Student: The target is phosphoglycolate phosphatase from Alphaproteobacteria: MRFRRTTILFDVDGTLIDSAADLQAAFNKLLTAVAHDPITREEMMPLLKGHASDLVSGAFALRGETLSKDALEKKVKLFRQYYEYPETQLTAPYAGVMETLTALREAGLRLVVCSNKPKASAVRTLTMTGLDDYFEFVAGGDSFGGTKKPEAEHVLKTLEAVGAAPEESVLVGDTDVDIEGARNAGIPHVFCSYGYSTLPLDELGVEVVIHEFSELLDVLRTLD

The starting design is a 94-residue minibinder: MRNRHVVERKAIKLETRVEIEFRKFLEAFRKNASSPELEEVRRKFLEVFEKNFEELLELYDSSKDDPELRESYKEYLEAMEEFYRKVEELAARR

In silico complex, binder last:
């Protein structure tokens, strides 16, 4: 069976890689350094909707602290350092990711990363988890003058960088940012229910859902 | 966008490979691994360091006409050298 969508754009965290435990540890290192109680995973998950500054400011707000712009900038840098260079790395691919990416590549599909995180951070995480060599290109939030999902421009510039047509492309991701980014760019999306979104599926308006990454190949065979 | 994104990505990968082995050494050291075990992890680190540092040094040497890229490579080379110095410092304590 032939594929209508031959170029596959992927998010990283919550889609390819389960980084929640290391994210939680990084938040808690920031919070406990100033005598705030650590946050739980349940408290953290709603915060994973925005940029690093939104995440950090949200975590401190949960403990009643509003950070100044300067303090926030410093804590965001520390957060990225703690997350990217943890004392014990807990971040790993979701089950079946490596096998599925191998199958997609063997089927002749083009695999591309379209992430909002800094490009260097995305490349590092993919390298440390053994996934980097699967991807033709890695776009981060700093790749195209600061464009980020859900802006259509970020998605479209990622496709342009690899010479891929939107009409032959699909975005695979786990949050409303991915859904909106694909919608704004005029391409279909595949939603990863196992990721970091906390909203009910019917509130997200998703068209195609996978509950495990290994389902992706079969879904792509029928995607229009 | 020419090859700049590809070249920068390669530097990140080379440095990350060295860091992976550095962290394995650091973990073994913190756990008070036996001298043969610590030496084996150190040997693997040095093997990976030598290979990836040499490759990044070649990229650095070939980037003379692109000052921003050259500075980026220098930063990654310096990060690798710091891993090397730390491994050798800790190994010397045992």
């Amino acid at each position: 069976m032939r594929f209508r969508r031959t170029t596959i754009l992927f998010d990283v965290d919550g889609t390819l890689i389960d980084s929640a435990a290391d994210l939680q540890a990084a938040f808690n290192k920031l919070l406990t350094a100033v005598a705030h109680d650590p946050i739980t995973r349940e408290e953290m998950m709603p915060l994973l909707k925005g940029h690093a500054s939104d995440l950090v400011s949200g975590a401190f707000a949960l403990r009643g602290e509003t950070l100044s712009k300067d303090a926030l900038e410093k804590k965001v840098k520390l957060f990225r350092q703690y997350y990217e260079y943890p004392e014990t790395q807990l971040t790993a691919p979701y089950a079946g990711v490596m096998e599925t990416l191998t199958a997609l590549r063997e089927a002749g599909l083009r695999l591309v990363v379209c992430s909002n995180k800094p490009k260097a951070s995305a490349v590092r995480t993919l390298t440390m988890t053994g996934l980097d060599d699967y991807f033709e290109f890695v776009a981060g939030g700093d790749s195209f003058g600061g464009t980020k999902k859900p802006e259509a421009e970020h998605v479209l510039k990622t496709l342009e960088a690899v010479g891929a047509a939107p009409e032959e492309s699909v975005l695979v991701g786990d949050t409303d940012v991915d859904i909106e980014g694909a919608r704004n760019a005029g391409i279909p999306h595949v939603f990863c229910s196992y990721g970091y979104s906390t909203l009910p599926l019917d509130e997200l308006g998703v068209e195609v859902v996978i509950h495990e990454f290994s389902e992706l190949l079969d879904v792509l065979r029928t995607l229009d | 966008m020419r090859n700049r994104h590809v070249v920068e990505r390669k530097a990140i990968k080379l440095e990350t490979r060295v860091e992976i082995e550095f962290r394995k050494f650091l973990e073994a050291f913190r756990k008070n691994a036996s001298s043969p075990e610590l030496e084996e992890v150190r040997r693997k680190f040095l093997e990976v360091f030598e290979k990836n540092f040499e490759e990044l040094l070649e990229l650095y040497d070939s980037s003379k006409d692109d000052p921003e890229l050259r500075e980026s490579y220098k930063e990654y080379l310096e990060a690798m050298e710091e891993f090397y110095r730390k491994v050798e410092e800790l190994a010397a304590r045992r």

How does it sit?

Tutor: All structures and outcomes here are computed, with no experiment behind them. The binder docks through its first helix. Its Glu8 forms a salt bridge with target Lys119, Arg9 with Asp132, Lys13 with Asp132 and Asp133, and Glu19 with Arg124. Among these, its His5, Ile12, Thr16 and Ile20 rest on a target strip that includes Phe137, Val123, Thr127 and Met128.

Student: My claim for the first round is that R23F/R30H/Y76M binds better than this baseline. Agree or disagree?

Tutor: Disagree; it's predicted to be about equal, so the baseline stays. Binder Arg23 lies against target Tyr85, near the similarly positive Arg124, while Phe23 meets Met128 instead. The other substitutions remove faint contacts with target Glu87 and Ala120. Gains and losses may cancel.

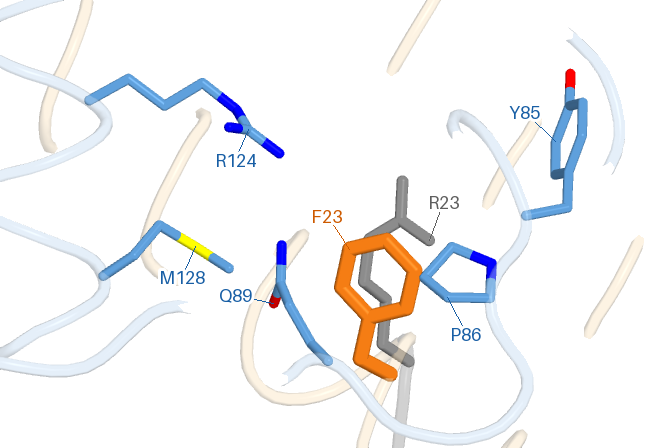
R23F near target Tyr85, Arg124 and Met128, with the old side chain gray, the new one orange and target residues blue. Dashes in these pictures mark polar contacts in a single prediction; the text follows the consensus of the predictions, so the two can differ.

Student: How does R9K/I12L/T16L look for binding?

Tutor: Poor; predicted binding deteriorates sharply, and no reliable pose emerges. Binder Arg9 hydrogen-bonds to the target backbone at Asp132 and Phe135, which lysine may not reproduce. The leucines also reshape the surface facing target Val123 and Thr127, so blame can't be assigned.

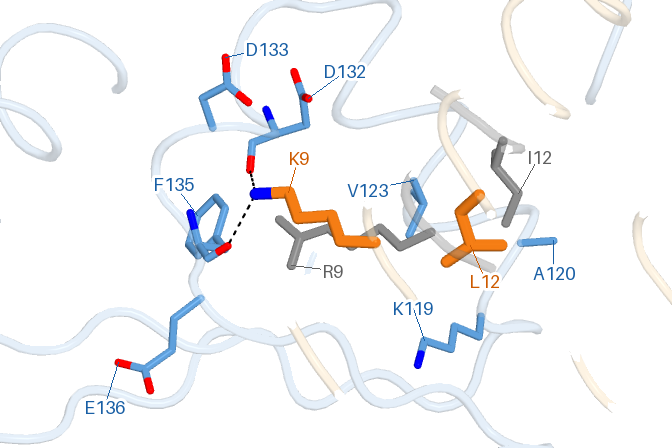
R9K and I12L beside target Val123, Asp132 and Phe135.

Student: Does R30H alone strengthen the binder's hold?

Tutor: No, predicted binding stays roughly where it was. Binder Arg30 only grazes target Glu87, and histidine makes no lasting contact, so little seems to be lost.

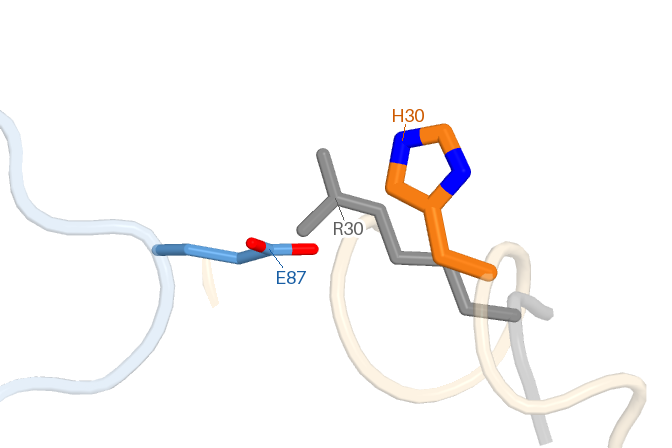
R30H near target Glu87.

Student: I claim I20W beats the baseline. Agree?

Tutor: Disagree; it's predicted to bind worse. Binder Ile20 rests on target Met128, and tryptophan keeps that contact while reaching Gln89. The bulky ring may fit less comfortably despite touching more.

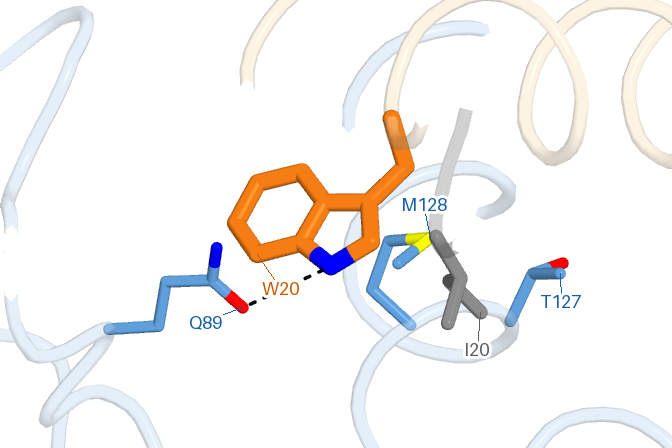
I20W with target Gln89, Thr127 and Met128.

Student: How does H5Q/E8Y/R23Y look?

Tutor: Poor; modelled binding falls steeply, leaving the placement uncertain. The original residues meet target Phe137, Lys119 and Tyr85, respectively. Neutral tyrosine can't replace binder Glu8 in its salt bridge, which is one possible cause.

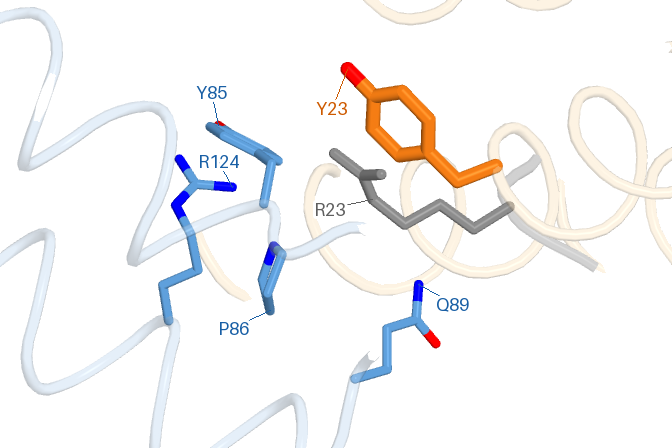
R23Y near target Tyr85, Pro86 and Arg124.

Student: Does I12L/E19D/R23H tighten the hold?

Tutor: No, predicted binding gets far weaker, without a dependable pose. Leucine branches differently from binder Ile12, which fits against target Ala120 and Val123, and the shorter aspartate may struggle to reach target Arg124. Histidine's effect near target Tyr85 can't be separated from theirs.

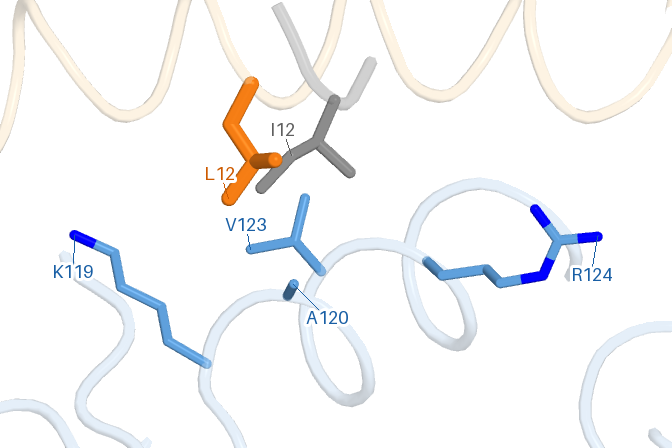
I12L beside target Ala120 and Val123.

Student: Next claim: K13P/T16Q is a better binder. Agree or disagree?

Tutor: Disagree; it's predicted to be far worse and doesn't dock convincingly. Proline removes the charge that binder Lys13 offers target Asp132 and Asp133, and it tends to disrupt helices. Glutamine may also crowd the spot against target Arg124 and Thr127.

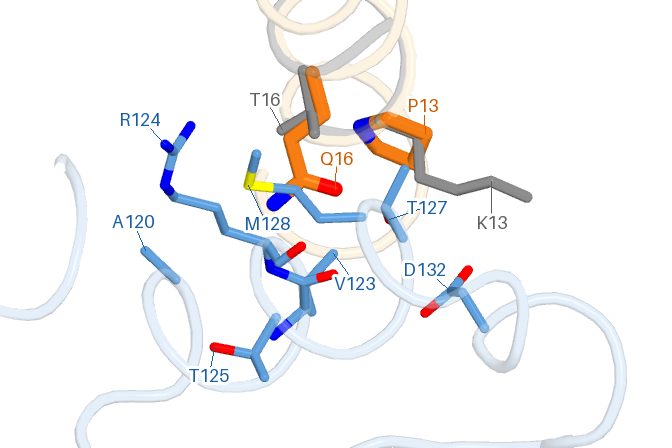
T16Q and K13P laid onto the earlier design's pose, near target Arg124, Thr127 and Asp132.

Student: What is the outlook for R9E/K13A?

Tutor: Poor; computed binding deteriorates greatly, with no trustworthy pose. The binder loses the positive side chains that pair with target Asp132 and Asp133, and the new glutamate probably repels that acidic patch.

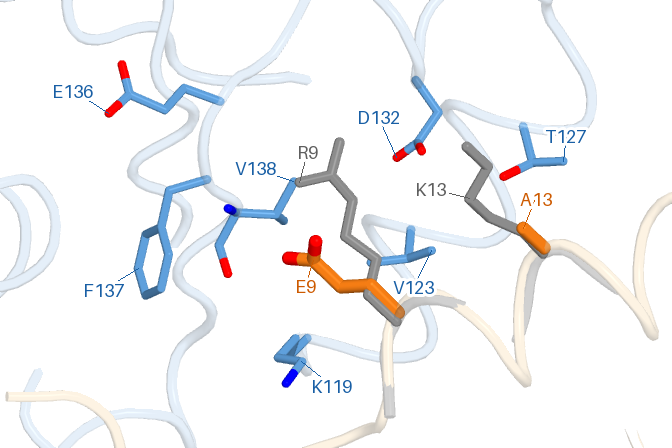
R9E and K13A laid onto the earlier design's pose, near target Val123, Thr127 and Asp132.

Student: Does H5R/K13R/E19S strengthen binding?

Tutor: No, it's expected to weaken. Binder Arg5 still meets target Phe137, and Arg13 preserves the aspartate bridges. Ser19, however, gives up target Tyr85 and Arg124, and the latter pairs with binder Glu15 instead. That loss is a plausible cause, though it isn't isolated.

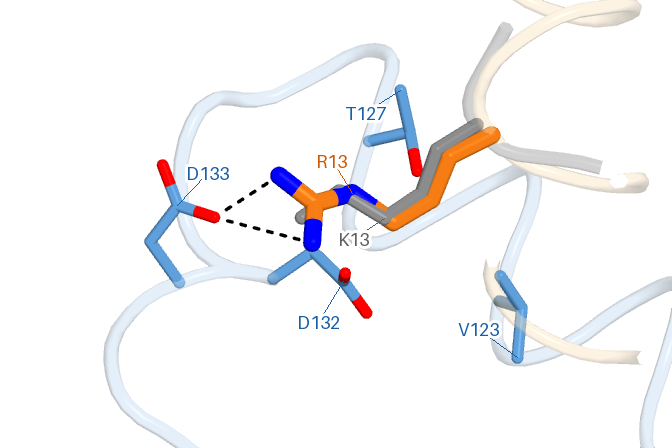
K13R beside target Asp132 and Asp133.

Student: Suppose I say R23Q improves on the baseline. Do you agree?

Tutor: No; it's predicted to bind worse. Glutamine stays against target Tyr85 and removes the like charge near Arg124. That sounds helpful, so the contacts don't explain the decline.

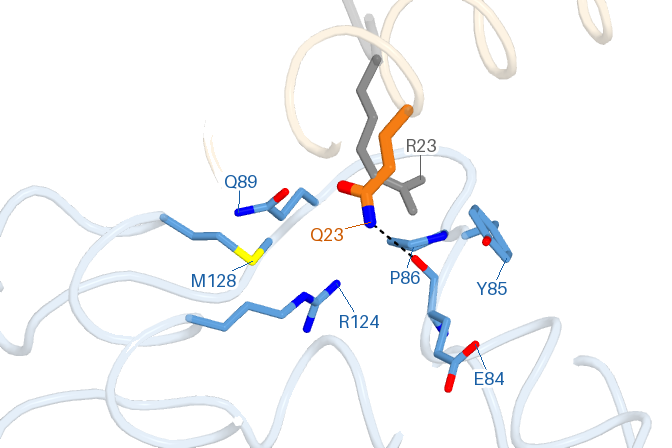
R23Q near target Tyr85 and Arg124.

Student: How does E15Q look for binding?

Tutor: Promising: predicted binding improves, and this variant replaces the starting design as the baseline. Neither Glu15 nor Gln15 steadily touches the target, though binder Ile20 gains contact with target Thr127. Removing the charge may help indirectly.

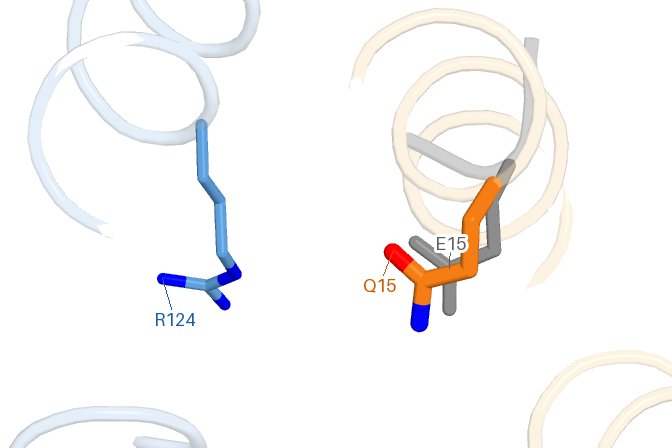
E15Q near target Arg124.

Student: Does T16L strengthen the new baseline's hold?

Tutor: No, modelled binding gets much weaker. Binder Thr16 now nestles against target Arg124, Thr127 and Met128, and leucine loses Met128. Binder Arg9 also loses target Glu136 and Val138, and Ile20 loses Thr127, suggesting that the larger side chain displaces the helix.

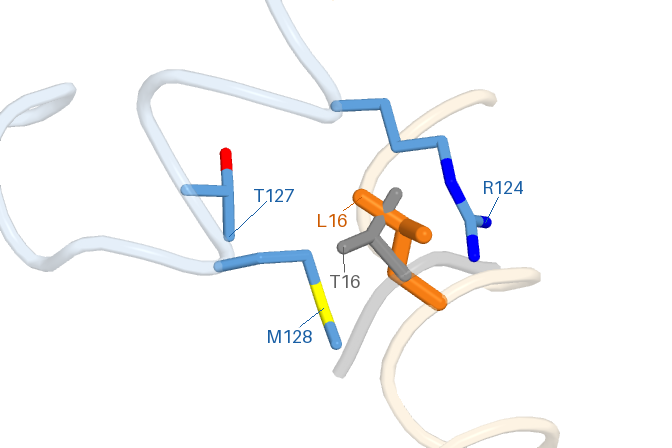
T16L against target Arg124, Thr127 and Met128.

Student: This round's claim is that H5Y/R17Y/K86Q binds better. Agree or disagree?

Tutor: Agree, it's predicted to bind better, and all three substitutions join the baseline. Binder Tyr5 keeps target Phe137 and trades histidine's hydrogen bonds to Lys119 for bonding to the Val138 backbone. Binder Tyr17 gains contact with target Thr127, while position 86 stays off the interface. Either ring could be helping.

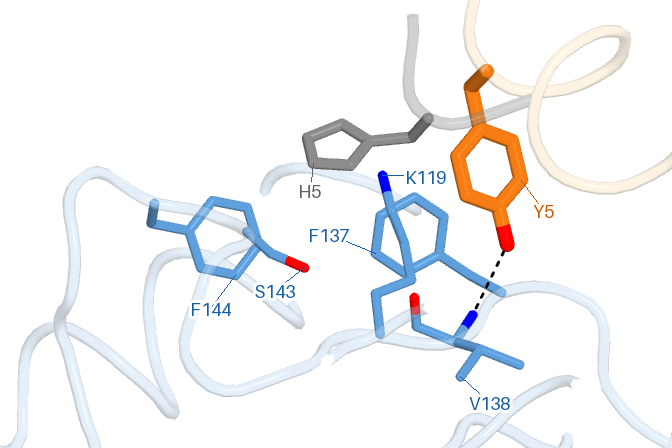
H5Y with target Lys119, Phe137 and Val138.

Student: How about Y5H/R9H?

Tutor: Poor; predicted binding drops sharply. Binder His5 loses the bond to the target's Val138 backbone. His9 still hydrogen-bonds to target Asp132, but lacks arginine's salt bridge and backbone bonds. Binder Glu8 loses its bridge too. Since earlier baselines tolerate His5, losing Arg9 is the likelier main cause.

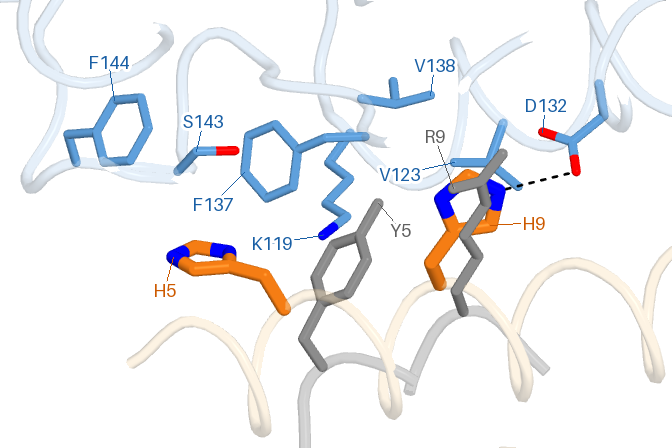
R9H and Y5H near target Asp132, Phe137 and Val138.

Student: Does I20M/R23A/V41L give a firmer hold?

Tutor: No, computed binding gets weaker. Binder Met20 keeps target Met128, Ala23 sheds the charge near target Arg124 without gaining a partner, and position 41 remains out of contact. Binder Thr16 loses target Met128, perhaps reflecting a looser fit.

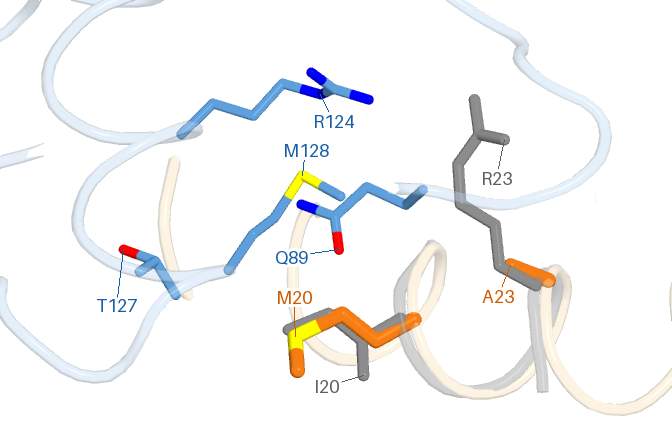
R23A and I20M near target Arg124 and Met128.

Student: I claim R2A/R30L outdoes the baseline. Agree?

Tutor: Disagree; it's predicted to bind far worse. Neither position has a stable target contact before or after, so the contacts offer no explanation.

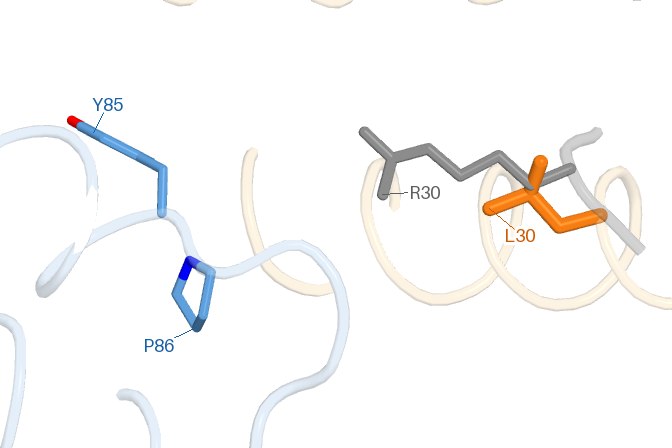
R30L near target Tyr85 and Pro86.

Student: How does E19L/R23I look?

Tutor: Promising: predicted binding improves, and both substitutions are kept. Binder Leu19 exchanges the salt bridge to target Arg124 for packing against Tyr85, Arg124 and Met128. Ile23 removes a like charge and settles on the target loop at Pro86, Glu87 and Thr88. Binder Gln15 now hydrogen-bonds to target Tyr85 and Arg124. Nonpolar packing seems to suit this patch, though neither substitution is tested alone.

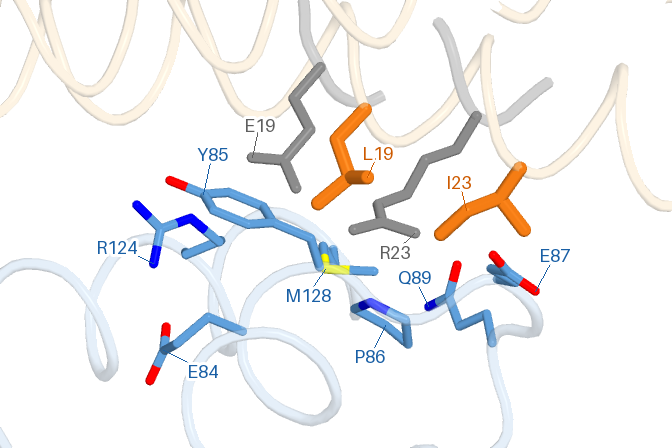
R23I and E19L with target Tyr85, Pro86, Glu87, Arg124 and Met128.

Student: Which design comes out best overall?

Tutor: That one, combining H5Y/E15Q/R17Y/E19L/R23I/K86Q. It is predicted to bind far better than the start, with a confidently modelled interface: MRNRYVVERKAIKLQTYVLIEFIKFLEAFRKNASSPELEEVRRKFLEVFEKNFEELLELYDSSKDDPELRESYKEYLEAMEEFYRQVEELAARR

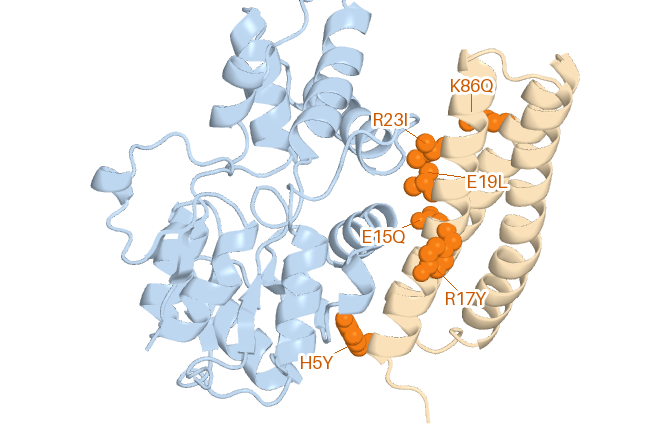
The whole final complex, with the target pale blue, the binder pale orange and side chains that differ from the start as orange spheres.

Student: So what does this target want from a binder?

Tutor: The predictions favor an unbroken helix with Arg9 and a positive residue at 13 facing the target's Asp132 and Asp133 patch, and Glu8 facing target Lys119. In the middle, they favor keeping Ile12, a small Thr16 and Ile20 against the target helix spanning Ala120 to Met128.

They also favor neutral Gln15 and, as pairs, Tyr5 with Tyr17 against target Phe137 and Thr127, and nonpolar Leu19 with Ile23 toward the target's Tyr85 loop. They disfavor extra bulk at binder positions 16 and 20, glutamine at 23, and combinations that replace Arg9, put proline in the helix or remove Arg2 and Arg30 together.